The target was a DUF211 domain-containing protein from Thermoprotei.

Target sequence: MIKRLVLDVLIPIKGPSIVDIAENLSRVKGVNAVNITVKEVDVETQNIIVVIEGENIDFGETRVLIEELGGVIHSVDQVVAGKKIVEVPREIYEEL

Starting nanobody, numbered sequentially along the chain: QVQLQESGGGLVQAGGSLKLSCTASGLTSPVIYMGWFRQIARKKREFVASIRVVLGDTNYLDSVKGRFIISRDDAKNTLYLQMNSLKPEDTAVYYCAAMVLRGDPGDTDSYDYWGQGTQVTVSS

Folding the sequences together gives this model.
């Protein structure tokens, strides 16, 4: 059961906004919260970090919806699954 | 301004066929689903068929499965409903709908834009 996804996503500047993307993702079954933060902006694209938390998140639908909204998932940077959230220990986090 | 315009309705004898069309204009957001709904007099709008626009997945009301075919022409931005083996109980106003904010494709409340409807009348 997936509780958190952290995705590195590329979106075009001339497309649906991060507001539209966040609102759509928040409606996916199992999603309780969405945070989208812009990491970098280029001439034609922007790189965003998408954090999704919830209960039994459907990764397949999440990926499809991001793609339908014009995004490309560059990487899945974090996945938290199971009965509870386990955070990354400080020692490992600083090594990253 | 978003506009959905249905066409192709009319009077047909039981056992006959009709093809409904719906053209969409003014959409500025990606469309997740498109669907057909129908309303028999004084009843709630009833789901008929939906298509997931990018994936092409379709769903149908059980009573129309095998008789109705939803399809879409991306180049023309046009949604179709081929209705075969029509029955008098298919008589209704048929509505085209578009979903831009993800929801349940079978739920009227999930669709953000609606056409004005086209009457289909099936005589015995």
């Amino acid at each position: 059961m997936i509780k958190r996804l952290v995705l590195d996503v590329l979106i075009p500047i001339k497309g649906p906004s991060i507001v539209d993307i966040a609102e759509n993702l928040s409606r996916v079954k199992g999603v309780n919260a969405v945070n989208i933060t812009v990491k970098e902006v280029d001439v034609e694209t922007q790189n965003i970090i998408v954090v999704i938390e919830g209960e039994n998140i459907d990764f397949g639908e999440t990926r499809v919806l991001i793609e339908e909204l014009g995004g490309v998932i560059h990487s899945v940077d974090q996945v938290v699954a199971g009965k509870k959230i386990v955070e990354v220990p400080r020692e490992i986090y600083e090594e990253l | 301004q978003v506009q959905l315009q249905e066409s192709g309705g009319g009077l047909v004898q039981a056992g006959g066929s009709l093809k409904l069309s719906c053209t969409a204009s003014g959409l500025t957001s990606p469309v997740i689903y498109m669907g057909w709904f129908r309303q028999i007099a004084r009843k709630k709008r009833e789901f008929v068929a939906s298509i997931r626009v990018v994936l092409g997945d379709t769903n149908y009301l059980d009573s129309v499965k095998g008789r109705f075919i939803i399809s879409r022409d991306d180049a023309k931005n046009t949604l179709y409903l081929q209705m075969n083996s029509l029955k008098p109980e298919d008589t209704a106003v048929y509505y085209c709908a578009a979903m831009v904010l993800r929801g349940d494709p079978g739920d009227t409340d999930s669709y953000d834009y609606w056409g004005q409807g086209t009457q289909v009348t099936v005589s015995s």

Every structure here, and every verdict on whether an edit helped, hurt or made no difference, came from computation rather than measurement.

The first trial made two edits, L55->I and L101->E, to the starting nanobody, our initial reference. The binder's L55, in CDR2, rested against target V64, while its L101, in CDR3, lay along target E23 and R27. Per the model, binding moved sharply downward. The variant could not be placed reliably on the target, so there were no new contacts to read. A glutamate at 101 may have been repelled by target E23, despite the arginine nearby, but either edit could have done the damage.

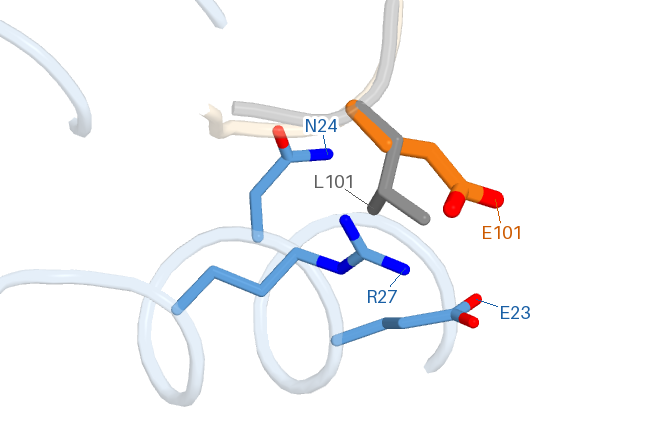
L101->E, overlaid on the reference pose, with the old side chain in gray, the new one in orange and target E23, N24 and R27 in blue. In every panel, a dashed line is a polar contact in that particular model; the text counts only contacts that most of the models share.

The second trial was R102->G, in CDR3. This arginine formed a salt bridge with target E61, leaned on target L65 and had a backbone hydrogen bond with target N24. Predicted binding worsened greatly, and no dependable complex emerged. Glycine removes the whole side chain and loosens the backbone, so the loop probably lost both contact surface and some of its shape.

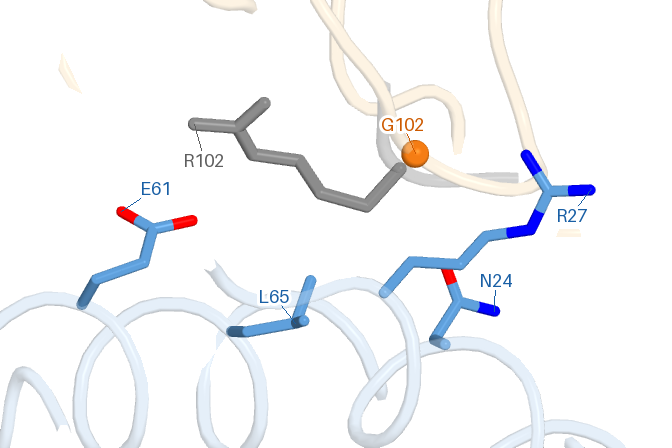
R102->G, overlaid on the reference pose, with target N24, R27, E61 and L65.

The third trial took us to CDR1, with P30->L and I32->K. The binder's P30 touched target P16 and L69, and its I32 touched target L65 and E68. Once both edits were made, the modelled interaction was severely undermined, leaving the binding pose uncertain. Losing proline's rigidity could have hurt, as could putting a charge beside a target leucine, and this trial could not separate the two.

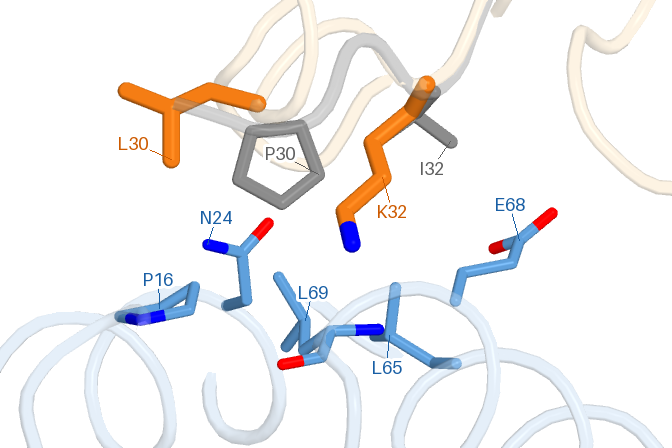
P30->L and I32->K, overlaid on the reference pose, with target P16, N24, L65, E68 and L69.

The fourth trial made I32->H alone, replacing that same isoleucine against target L65 and E68. The variant was predicted to be far less able to bind, and again it had no trustworthy pose. With only one edit involved, the loss belonged to position 32. My reading is that target L65 needed a nonpolar partner, which neither histidine nor the earlier lysine supplied well.

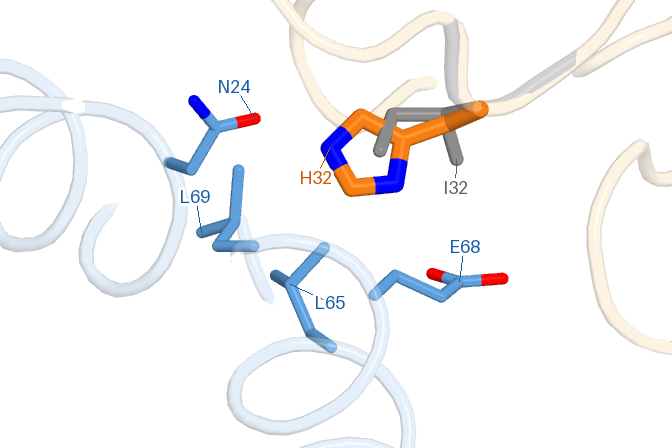
I32->H, overlaid on the reference pose, with target N24, L65, E68 and L69.

The fifth trial, R102->L, returned to the binder arginine that contacted target N24, E61 and L65. Per the model, binding moved upward, and this design became the reference. The leucine gave up the salt bridge and settled against target R27 and V28, with backbone hydrogen bonds to both N24 and R27. Elsewhere, binder V100 gained a backbone hydrogen bond with target N24, and binder R52 now pressed against target E68. Leucine seems to have found a nonpolar seat that drew the CDR3 backbone into better register, and that was apparently worth more than the charge pair.

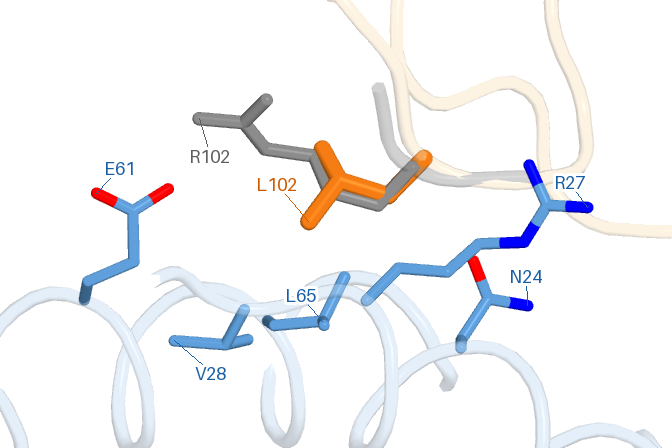
R102->L, with target N24, R27, V28, E61 and L65.

The sixth trial, L102->S, changed the newly installed leucine as it lay against target R27 and V28. Computed binding worsened drastically, with no reliable pose to inspect. You might expect backbone hydrogen bonds to survive a change of side chain, but a small polar serine probably lacked the nonpolar bulk to hold the loop where those bonds could form.

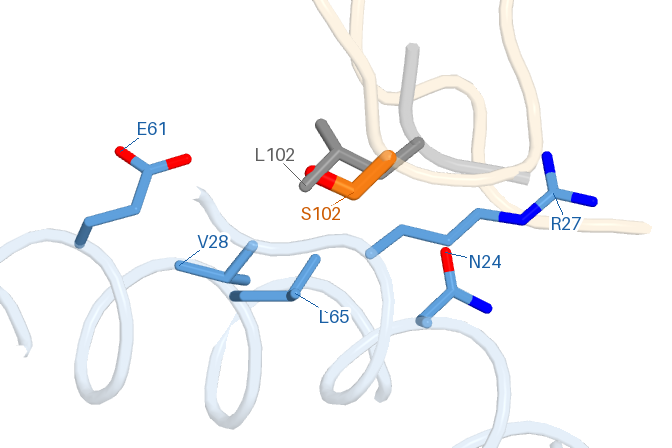
L102->S, with target N24, R27, V28, E61 and L65.

The seventh trial moved one residue back for L101->I, at the leucine lying along target E23 and R27. With this edit made, the predicted interaction was roughly preserved, and the reference kept its leucine. Isoleucine touched the same two target residues. Glutamate and arginine both have hydrocarbon stems beneath their charged tips, and either aliphatic side chain could presumably rest on those.

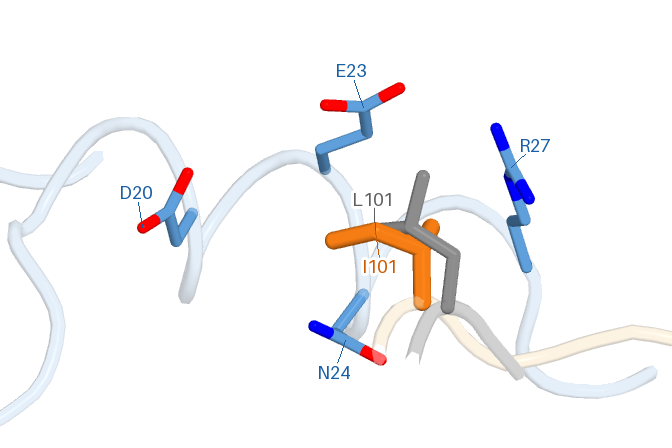
L101->I, with target D20, E23, N24 and R27.

The eighth trial combined P30->H with L101->H. The binder's proline had been against target P16 and L69, and its leucine against target E23 and R27. This variant was expected to be much less able to bind, and its position on the target was unresolved. Both edits put a polar ring where a nonpolar side chain had made contact, a plausible cause, though I cannot say which mattered more.

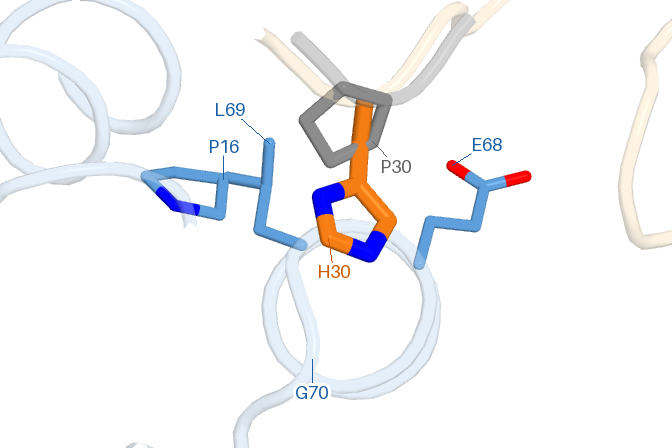
P30->H, with target P16, E68, L69 and G70.

The ninth trial paired R52->E with L102->R. The binder's R52, in CDR2, formed salt bridges with target E61 and E68, while its L102 sat against target R27 and V28. In the model, binding fell far below the reference, and no convincing pose was found. Reversing the charge at 52 would have set an acid against two target acids, so repulsion is likely. But the other edit undid an earlier gain, so the charge reversal cannot take all the blame.

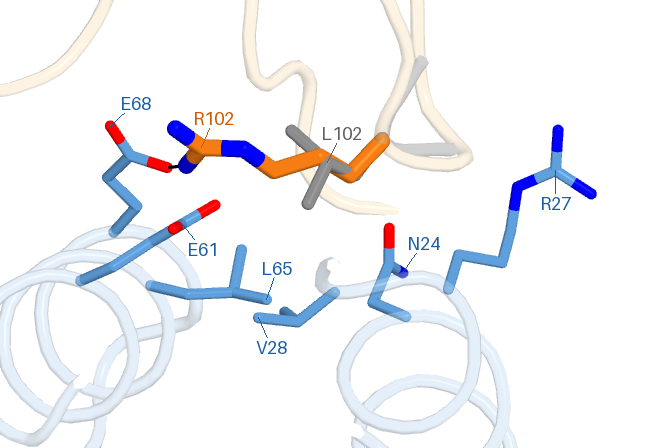
L102->R, with target N24, R27, V28, E61, L65 and E68.

The tenth trial was S110->D, at a CDR3 serine with no persistent contact with the target. Predicted binding held about level, and the edit was not carried forward. The aspartate found no lasting partner either, which suggests it was too far from the interface for its charge to matter.

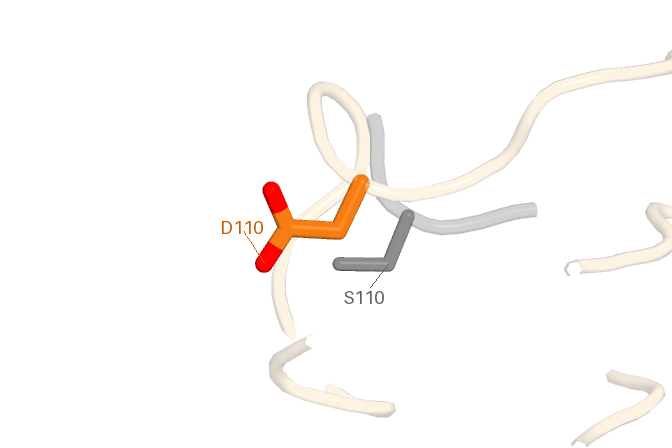
S110->D, with no target residue near enough to be drawn.

The eleventh trial brought Y33->F and V54->Y together. The binder's Y33, in CDR1, had no consistent target contact, and its V54, in CDR2, touched target E68. Once these edits were made, the modelled interaction was strengthened, and both entered the reference. F33 still made no regular contact, whereas Y54 lay across target E67 and E68 and hydrogen-bonded to E67. The added contacts make the new tyrosine the likelier contributor, but neither edit was tried alone, and an indirect effect of F33 remained possible.

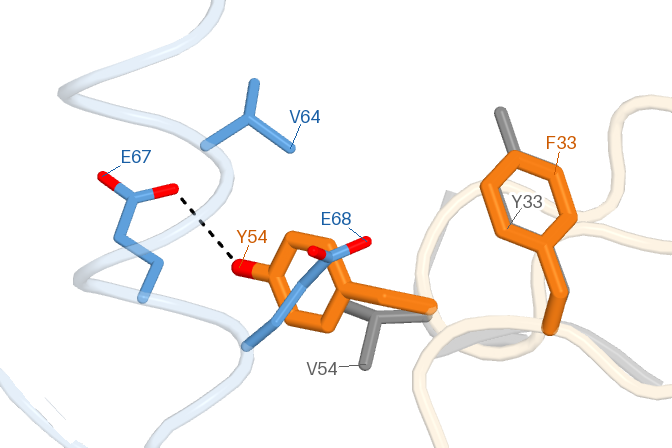
V54->Y and Y33->F, with target V64, E67 and E68.

The twelfth trial was S29->L, at a CDR1 serine that only grazed target D20. The edit was predicted to leave the nanobody better able to bind, and it joined the reference. Leucine reached both P16 and D20 on the target. The longer, nonpolar side chain probably turned a glancing contact into useful packing, with the proline ring as a natural partner.

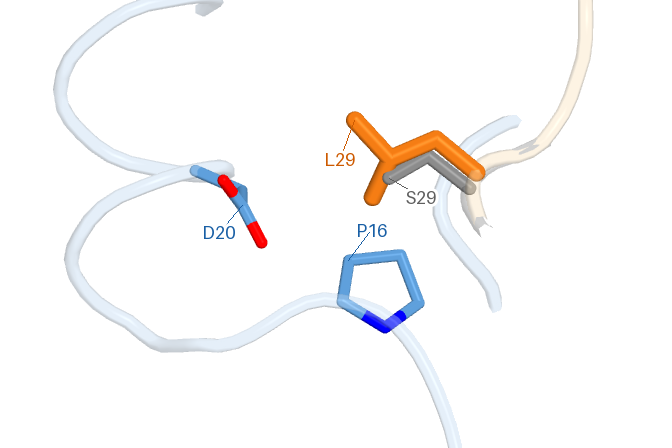
S29->L, with target P16 and D20.

The thirteenth trial, L101->N, revisited the binder leucine alongside target E23 and R27. Per the model, binding dropped steeply relative to the reference, and the complex could not be placed with any certainty. Asparagine is close to leucine in shape but is polar. That supports the idea that this site depended on nonpolar contact, even though both target partners carry charges.

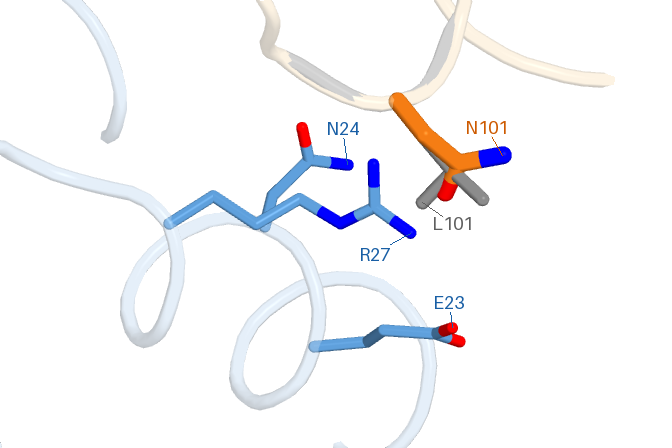
L101->N, overlaid on the reference pose, with target E23, N24 and R27.

The fourteenth trial was Y54->H, at the binder tyrosine that covered target E67 and E68 and hydrogen-bonded to E67. Computed binding more or less held, and tyrosine stayed in the reference. Histidine kept the contact with target E68 but lost those with E67. So the hydrogen bond was apparently dispensable, and a ring resting on E68 may have been enough.

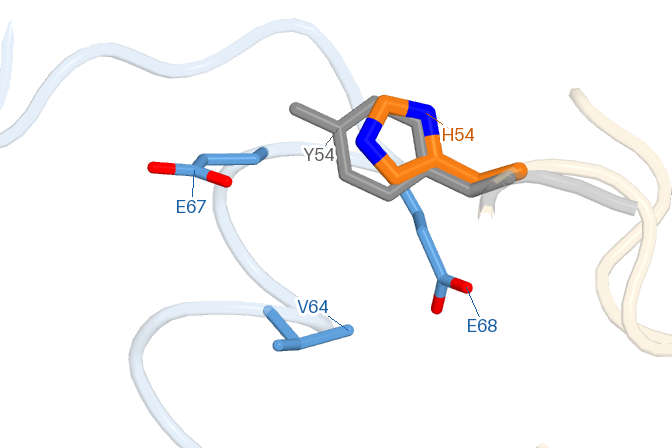
Y54->H, with target V64, E67 and E68.

The fifteenth trial, L102->K, replaced the leucine that sat on target R27 and V28 and had backbone hydrogen bonds with N24 and R27. With lysine in place, the predicted interaction was badly undermined. Much like the original arginine, lysine turned toward target E61 and L65 and formed a salt bridge with E61. Its backbone bond with target N24 survived, but the contacts with R27 and V28 vanished, as did the bond between binder V100 and target N24. Here again, a salt bridge seemed a poor exchange for a well-seated loop.

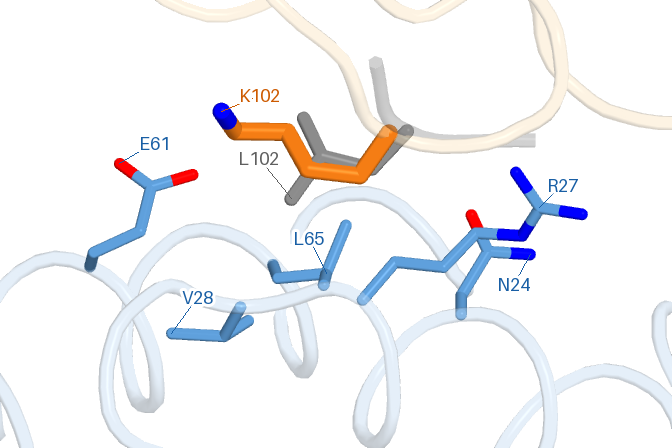
L102->K, with target N24, R27, V28, E61 and L65.

The sixteenth trial was L101->Y, at the leucine resting on target E23 and R27. This variant was expected to be far less able to bind, and the reference stood. With no credible pose, there were no contacts to explain the loss. Tyrosine may simply have been too large or too flat for a site that accepted leucine and isoleucine.

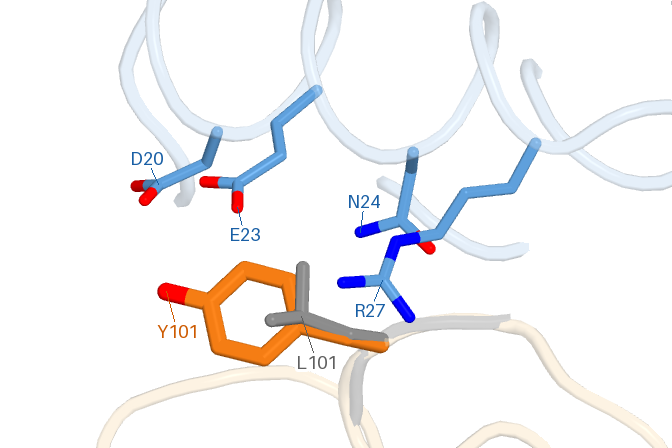
L101->Y, overlaid on the reference pose, with target D20, E23, N24 and R27.

The best design overall was therefore the one from the twelfth trial, carrying S29->L, Y33->F, V54->Y and R102->L. It was predicted to bind far better than the starting nanobody, and its interface was modelled with confidence.

Final sequence: QVQLQESGGGLVQAGGSLKLSCTASGLTLPVIFMGWFRQIARKKREFVASIRVYLGDTNYLDSVKGRFIISRDDAKNTLYLQMNSLKPEDTAVYYCAAMVLLGDPGDTDSYDYWGQGTQVTVSS

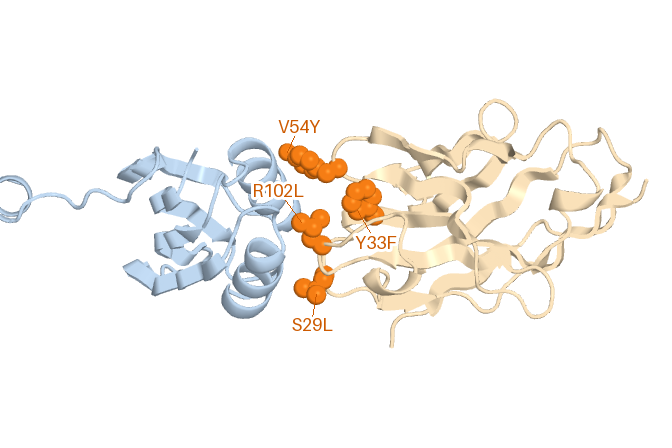
The whole final complex, with the target in pale blue, the binder in pale orange and the side chains that differ from the start as orange spheres.

So what did this target want from a binder? The predictions favored aliphatic side chains at several points on a largely helical surface rich in charges. The clearest case was CDR3. Binder position 102 did best with leucine, seated on target R27 and V28, alongside backbone hydrogen bonds from the loop to N24 and R27. Binder position 101 took leucine or isoleucine against target E23 and R27. In CDR1, the predictions favored leucine at 29, on target P16 and D20, and isoleucine at 32, on target L65. Binder P30, against target P16, E68 and L69, looked worth keeping, although it was only ever changed along with another residue.

In CDR2, the favored design kept R52 between target E61 and E68, and L55 on target V64, though neither was tested alone. At binder position 54, tyrosine and histidine served about equally against target E68. Positions 33 and 110 made no lasting contact.

As for what to avoid, the predictions went against glycine, serine or a long positive side chain at binder position 102, asparagine or tyrosine at 101, and histidine at 32. Paired edits also cast doubt on an acid at 52 or 101, histidine at 101 and lysine at 32. At position 102 above all, they favored snug nonpolar packing and backbone hydrogen bonds over an extra salt bridge.